Student: The target is a DUF4326 domain-containing protein: MSERVQLRRARGWRKPEHTIIVSRPSRWGNPYPVRVYGRNQALRLYAEHLRQHPHVCSAIREELAGRNLACWCRLDEPCHADLLLCVARGIPLDALLDKPGEDEV

The starting binder is a nanobody: QVQLVESGGGLVQAGGSLRLSCAASGFTLKDRRNAWFRRAPGKEREFVAAIDPSGISTFYTDSVKGRFTISRDHAKNTVSLQMNSLRPEDTAVYYCATHRIFSDDVYWGQGTRVTVSA

In silico complex, binder last:
């Protein structure tokens, strides 16, 4: 049920019901800019941040469970919203990440 | 006029230690994430370590975990990278970077060279 939604600026487009915006400047925004870290590394850093901060994971489950999550990222790209959905669903974050144990940029 | 300036690089034998420092002038590192990246000869720049604005949460690439420690000194407006048990594979130019938590704007240093000899 819960899924990613891509925000649009197109005329006539409206955000679906039961959808929360998780792009910056929302409190749910990605704190690891892709421009600085690269997409894969940014997602790894955010996943590690979530592992280090169980209270953030609790807030995600309380507030985002059952909701669609909207951001500007294309739906065919990995995005921090995928991590938020995993936490809200209780799914391990490792399933979304690249192979561990190698240096990445 | 804002600057980040790295120092502490040099030549060291494998197994040795170096401490890199990154000093900010013209702005404060407070309320920013601070990070170290490195670029080895012939390779792309890669992430090494980061410290969140609180100074509590730290992050490391797998190849340096347990050997490198990032730290920050707000009074001196500096970020440091303690590098222990150095290996030849750690040979690179090391760059300091800083950004506000939700900003795409990043300040980069010019880098300091670290060479680890066998």
């Amino acid at each position: 049920m819960s899924e990613r939604v891509q925000l649009r600026r197109a005329r006539g487009w409206r955000k679906p019901e039961h959808t929360i915006i998780v792009s910056r400047p929302s409190r749910w925004g990605n704190p690891y800019p892709v421009r600085v870290y690269g997409r894969n590394q940014a997602l790894r850093l955010y996943a590690e941040h979530l592992r280090q901060h169980p209270h953030v994971c609790s807030a995600i489950r309380e507030e985002l469970a059952g909701r669609n999550l909207a951001c500007w990222c294309r739906l065919d790209e990995p995005c921090h919203a995928d991590l938020l959905l995993c936490v809200a669903r209780g799914i391990p974050l490792d399933a979304l990440l690249d192979k561990p144990g190698e240096d990445e940029v | 006029q804002v600057q980040l300036v790295e120092s502490g690089g040099g030549l060291v034998q494998a197994g040795g230690s170096l401490r890199l420092s990154c000093a900010a002038s013209g702005f404060t590192l407070k309320d920013r994430r601070n990070a170290w990246f490195r670029r080895a000869p012939g390779k792309e720049r890669e992430f090494v370590a980061a410290i969140d604005p609180s100074g509590i949460s730290t992050f490391y690439t797998d190849s340096v975990k347990g050997r490198f420690t990032i730290s920050r000194d707000h009074a001196k407006n500096t970020v440091s990278l303690q590098m222990n048990s150095l290996r030849p594979e750690d040979t690179a130019v090391y760059y300091c970077a800083t950004h506000r938590i939700f900003s795409d704007d990043v300040y980069w240093g010019q880098g300091t060279r670290v060479t680890v000899s066998a």

How does it sit?

Tutor: Every structure and binding effect here comes from computation, not experiment. Numbering runs sequentially along each chain, without an antibody scheme.

In the binder's CDR1 loop, Arg33 meets target Pro31 and Tyr32. In CDR2, Asp52, Ser57 and the Thr58 backbone hydrogen-bond to a patch formed by target Tyr32, His49, Gln52 and His53, while binder Phe59 lies along the adjoining helix. Framework Phe37 and Phe47 rest against target Tyr37, as does CDR3's His99. Further along CDR3, Phe102 and Asp104 engage target Arg24, and binder Val106 covers target Val36.

Student: Which binds more strongly, R33Y or the starting design?

Tutor: The mutant is predicted to, and it becomes the template, the best design so far, on which substitutions are made. Arginine's hydrogen bond to the target's Pro31 backbone goes, but tyrosine lies against both Pro31 and Tyr32. A ring plausibly suits these cyclic side chains, even though binder Asp52 loses its bond to target His49.

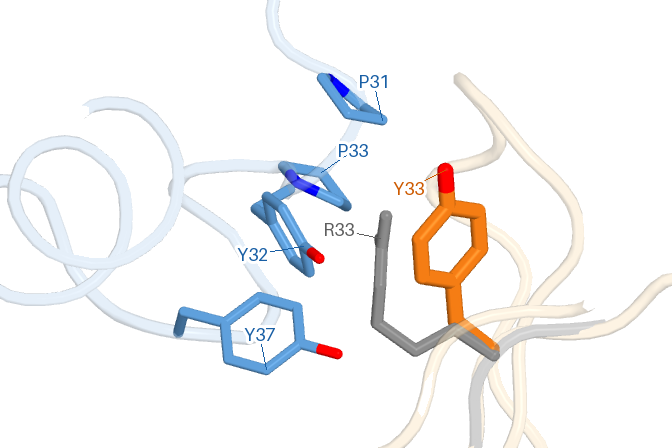
R33Y is shown with the old side chain gray, the new one orange, and target Pro31, Tyr32, Pro33 and Tyr37 blue. Here and below, any dashes link polar atoms that lie close in one sampled model; the discussion ignores those that don't recur across predictions.

Student: Is combining D52N, I56R and S57T in CDR2 likely to harm binding?

Tutor: Yes, severe harm is predicted. In the template, Asp52 grazes target Tyr32, Ser57 bonds to target Gln52, and Ile56 has no stable partner. The mutant cannot be placed reliably, so the contacts identify no culprit.

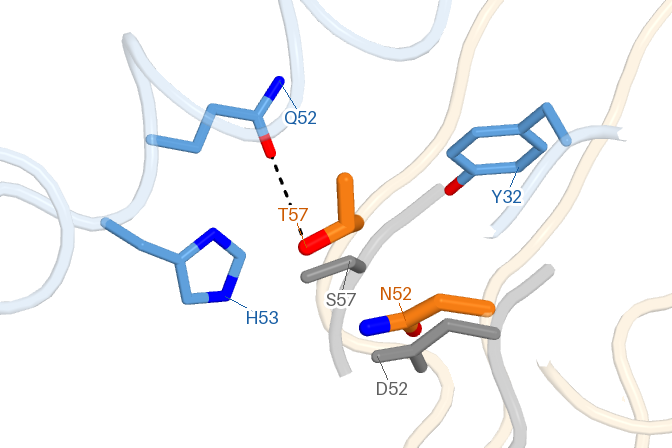
S57T and D52N appear with target Tyr32, Gln52 and His53.

Student: Do D52T, D104N and V106G together undermine what the template does well?

Tutor: Yes, predicted binding falls sharply. The salt bridge to target Arg24 and packing against target Val36 vanish, and the binder adopts another pose, with its Asn104 against target Arg4. Losing CDR3's charge and hydrophobic bulk may release it, though CDR2 changes too.

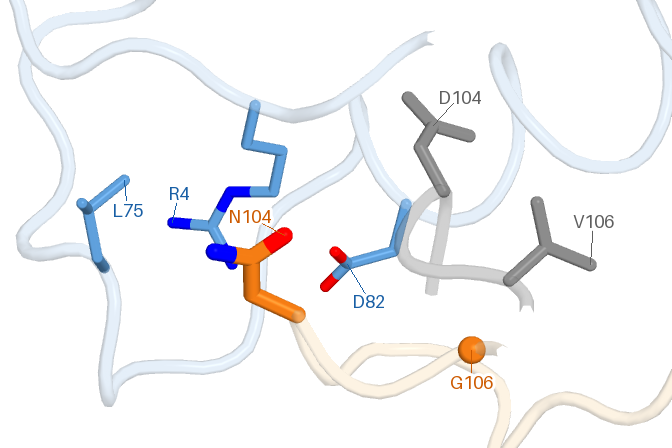
D104N and V106G appear with target Arg4, Leu75 and Asp82, the old binder overlaid on the new pose.

Student: How does A35L rank against the template?

Tutor: The template is expected to bind far more strongly. CDR1's Ala35 just brushes target Tyr37, and leucine yields no dependable pose. Perhaps there is too little room for it.

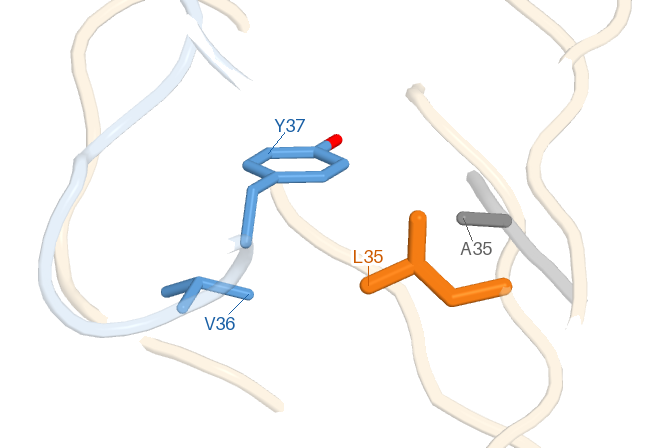
A35L appears with target Val36 and Tyr37.

Student: Is S54D likely to be harmful?

Tutor: No, it is predicted to help, and it joins the template. Serine at this CDR2 position has no lasting contact, whereas aspartate grazes target His53, and binder Asp52 regains a hydrogen bond to target Tyr32. Negative charge may suit this histidine-bearing patch or settle the loop.

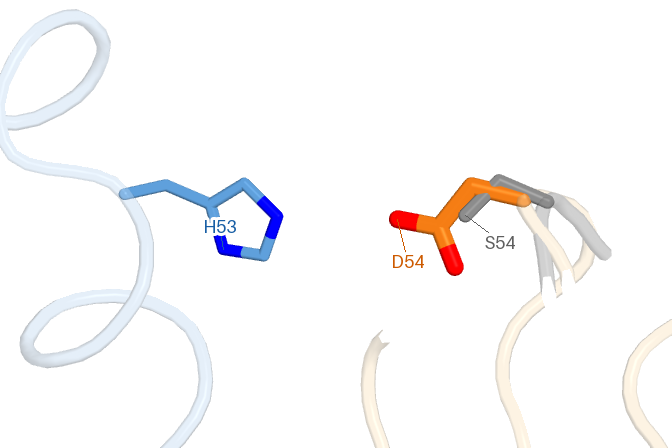
S54D appears with target His53.

Student: Does the combination of S57Q, H99T and D104Q undermine the template?

Tutor: Yes, badly, in the prediction, and no credible pose emerges. It replaces the serine bonding to target Gln52 and His53, the histidine ring against target Pro33 and Tyr37, and the charge paired with target Arg24. Any of these could matter.

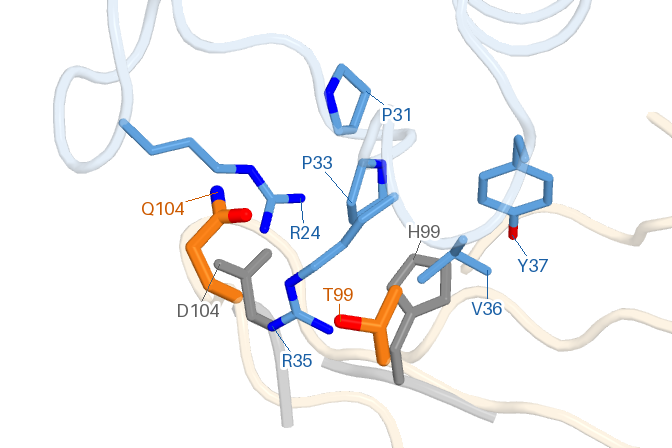
H99T and D104Q appear with target Arg24, Pro33, Arg35 and Tyr37.

Student: Which binds more strongly, the template or a mutant with D52S, S103D and D104L?

Tutor: The template, by prediction. CDR3's new Asp103 takes over the salt bridge to target Arg24, but binder Ser52 and Leu104 find no steady partners. Hydrogen bonds from the binder's backbone to target Gln52 and Arg24 also disappear. Relocating the charge apparently cannot cover those losses.

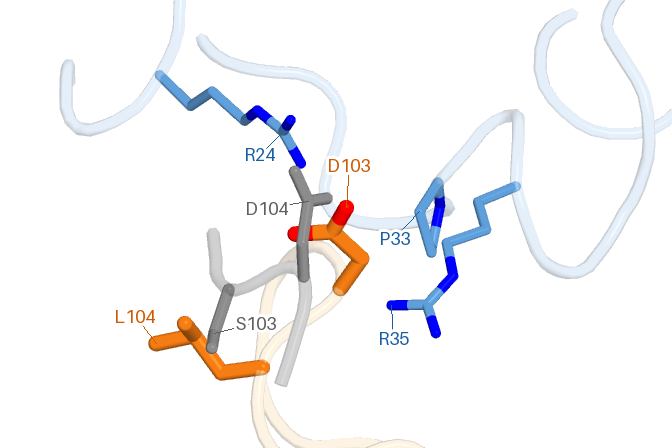
S103D and D104L appear with target Arg24, Pro33 and Arg35.

Student: Would Y33D hurt binding?

Tutor: Yes, a large loss is expected, with no reliable placement. A short, charged side chain probably cannot replace the ring's packing against target Pro31 and Tyr32, and would be costly to bury.

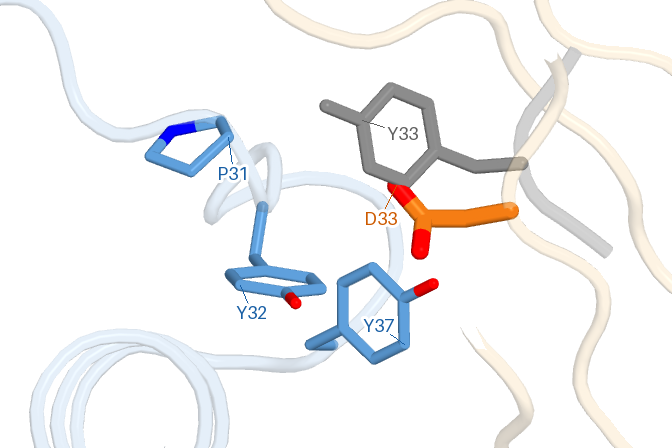
Y33D appears with target Pro31, Tyr32 and Tyr37.

Student: Does Y33N undermine the template?

Tutor: Yes, modelled binding is far weaker. Asparagine hydrogen-bonds to the target's Pro31 backbone, but the ring packing goes, as does binder Thr58's bond to target Gln52. Since asparagine is neutral, charge alone seems not to explain this position's preferences.

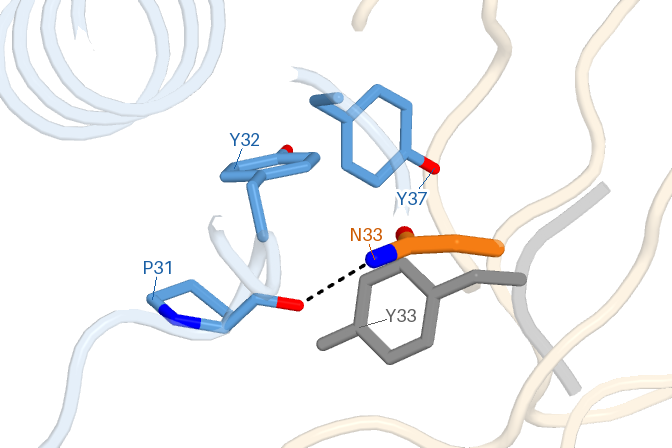
Y33N appears with target Pro31, Tyr32 and Tyr37.

Student: How do D52G, H99Y and F102Y together rank against the template?

Tutor: The template is predicted to be much stronger. Binder Tyr99 adds contacts with target Pro31 and Val36, but Gly52 loses the bond to target Tyr32, and Tyr102 retains only target Pro25. Binder Asp104 also loses its salt bridge. Local gains can evidently accompany a poorer interface overall.

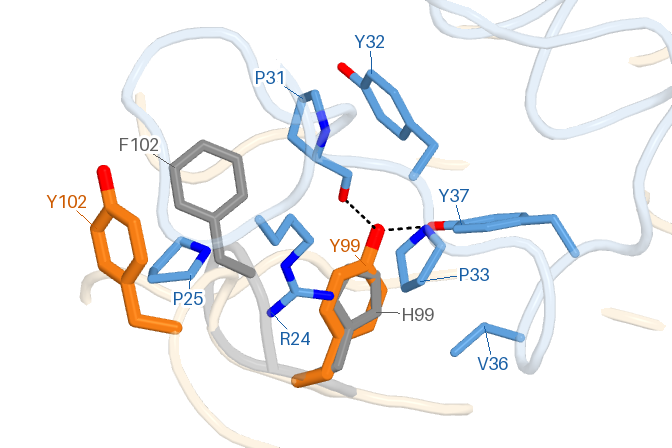
F102Y and H99Y appear with target Arg24, Pro25, Pro31, Val36 and Tyr37.

Student: Are Y33H, I101T and F102G together likely to be harmful?

Tutor: No, they are predicted to be beneficial, and all enter the template. His33 keeps a ring against target Tyr32, and Thr101 touches target Pro31 as isoleucine does. Gly102 gives up phenylalanine's broad packing, but its backbone still bonds to target Arg24 and now also to the Pro31 backbone. Binder Asp52 regains its bond to target His49. No single substitution can take the credit.

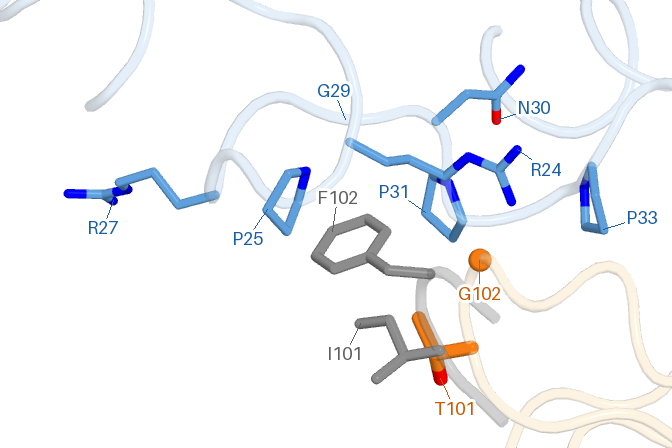
F102G and I101T appear with target Arg24, Pro25, Asn30 and Pro31.

Student: Does S57T alone undermine this template?

Tutor: No, it keeps pace in the prediction, though Ser57 stays. Threonine preserves a hydroxyl and the hydrogen bond to target His53, and its extra packing there brings no clear benefit.

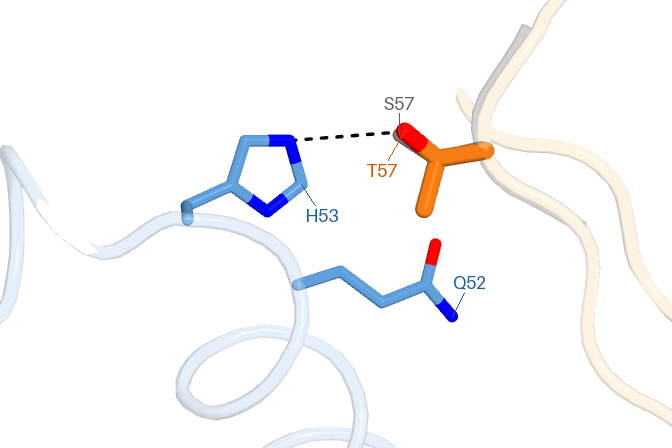
S57T appears with target Gln52 and His53.

Student: Which is stronger, S103D alone or the template?

Tutor: Neither; their computed binding looks equivalent, so serine remains. Both side chains only skim target Arg24, Pro33 and Val36. With binder Asp104 present, the added aspartate forms no salt bridge, perhaps because the arginine already has a partner.

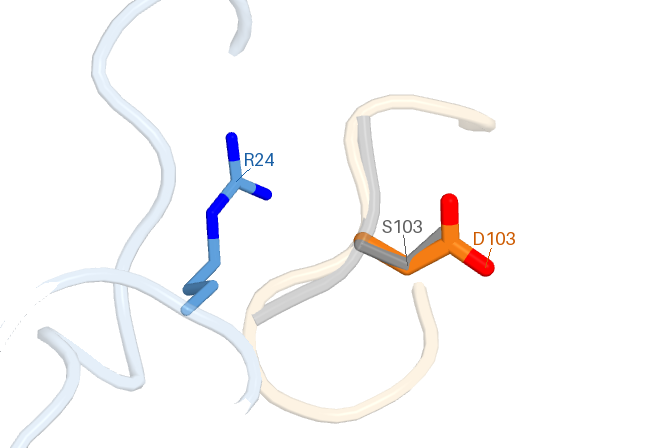
S103D appears with target Arg24.

Student: Is S57N likely to do harm?

Tutor: Yes, weaker binding is predicted. Asparagine rests against target Gln52 instead of bonding to His53, and binder Asp52, Thr58 and Phe59 lose contacts with target His49 or Gln52. The longer amide may disturb how CDR2 sits.

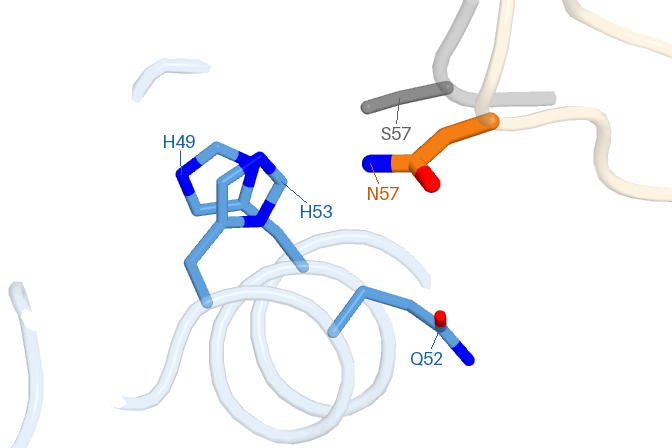
S57N appears with target His49, Gln52 and His53.

Student: Does S57G undermine the template?

Tutor: Yes, predicted binding drops. Glycine loses the bond to target His53 and scarcely reaches Gln52. Alongside threonine and asparagine, this suggests that a small hydroxyl side chain is useful here.

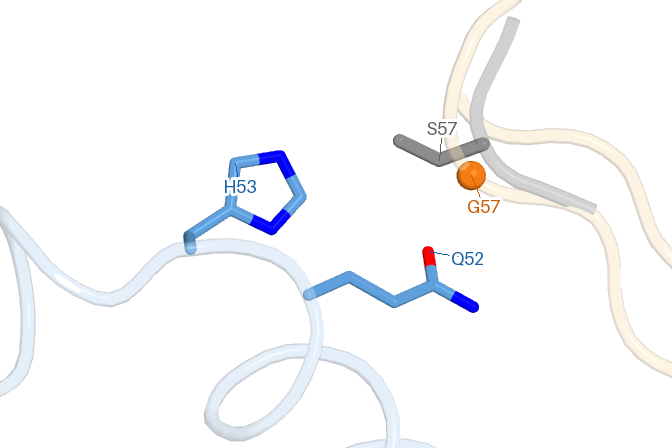
S57G appears with target Gln52 and His53.

Student: How does A35V rank against the template?

Tutor: They are predicted to bind about equally, and alanine stays. Valine packs against target Tyr37 without evident gain. The space seems to accept a small branched side chain, though not the longer leucine.

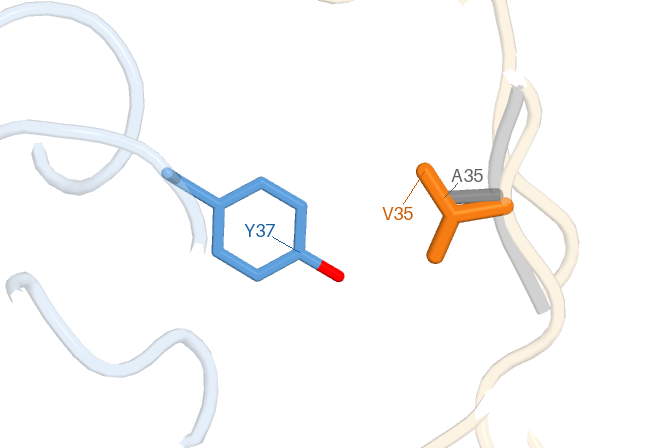
A35V appears with target Tyr37.

Student: Would D54Q be harmful?

Tutor: Yes, it is expected to weaken binding. The light contact with target His53 goes, and binder Asp52 loses its bonds to target Tyr32 and His49, although binder Ser57 gains one to target Gln52. As the comparison with serine suggests, Asp54 may act by supporting its neighbours.

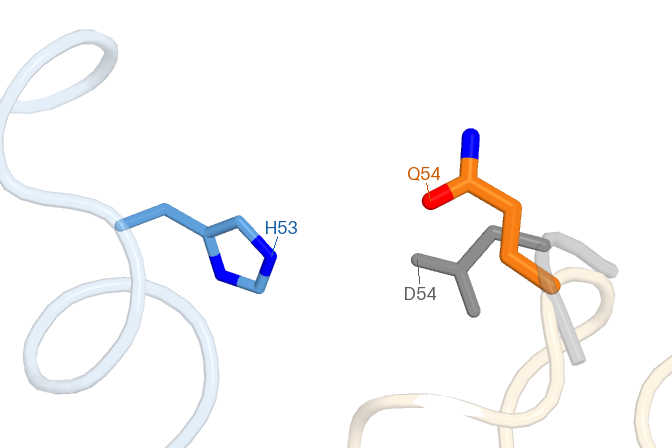
D54Q appears with target His53.

Student: Does the reversion G102F undermine the template?

Tutor: No, modelled binding holds level, and glycine is retained. Phenylalanine restores packing along target Arg24, Pro25, Gly29, Asn30 and Pro31 while keeping the backbone hydrogen bonds. That packing seems dispensable here, and glycine alone is unlikely to explain the earlier gain.

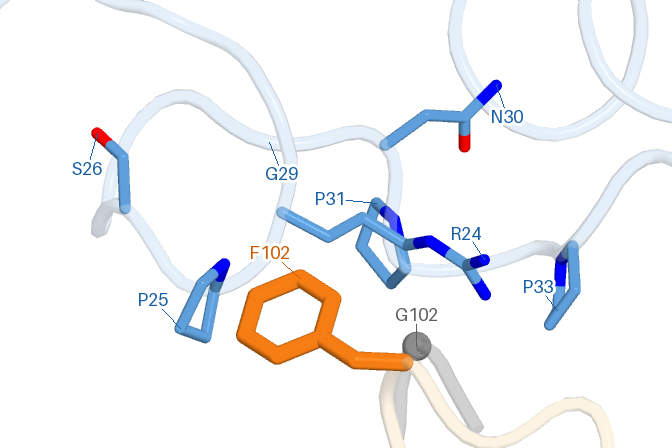
G102F appears with target Arg24, Pro25, Gly29, Asn30 and Pro31.

Student: Which binds more strongly, H33W or the template?

Tutor: The template, by a wide predicted margin. Histidine fits against target Tyr32, whereas tryptophan gives no trustworthy pose. Its fused rings may be too bulky for a site that accepts histidine or tyrosine.

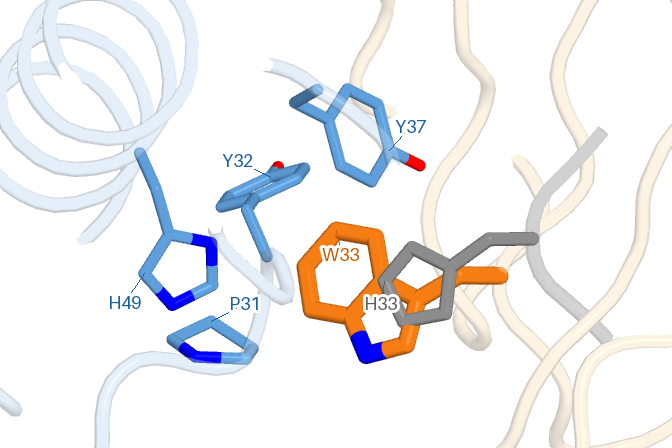
H33W appears with target Pro31, Tyr32, Tyr37 and His49.

Student: Which design is best overall?

Tutor: The one carrying R33H, S54D, I101T and F102G: QVQLVESGGGLVQAGGSLRLSCAASGFTLKDRHNAWFRRAPGKEREFVAAIDPDGISTFYTDSVKGRFTISRDHAKNTVSLQMNSLRPEDTAVYYCATHRTGSDDVYWGQGTRVTVSA

It is predicted to bind far better than the start, with moderate confidence in the modelled interface.

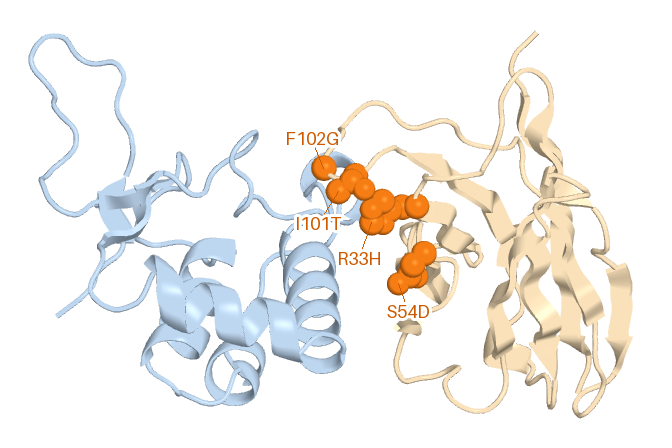
The final complex shows the target pale blue, the binder pale orange, and side chains differing from the start as orange spheres.

Student: What does this target want from a binder?

Tutor: The predictions favor a single ring, histidine or tyrosine, at binder position 33 against target Tyr32, and a small residue, alanine or valine, at 35. In CDR2 they favor aspartate at 54 and serine or threonine at 57, near target His53. Binder Phe37, Phe47 and Phe59 supply hydrophobic packing, though no substitution tests them.

They also favor keeping binder Asp52 for hydrogen bonding, His99 against target Tyr37, Asp104 paired with target Arg24, and Val106 against target Val36, but that evidence comes only from combined substitutions. At binder position 102, glycine and phenylalanine both serve, so backbone bonding appears to matter more than bulk.

They argue against aspartate, asparagine or tryptophan at 33, leucine at 35, glutamine at 54, and asparagine or glycine at 57. Extra packing alone brings no dependable predicted gain, especially when the existing hydrogen bonds and salt bridge are lost along the way.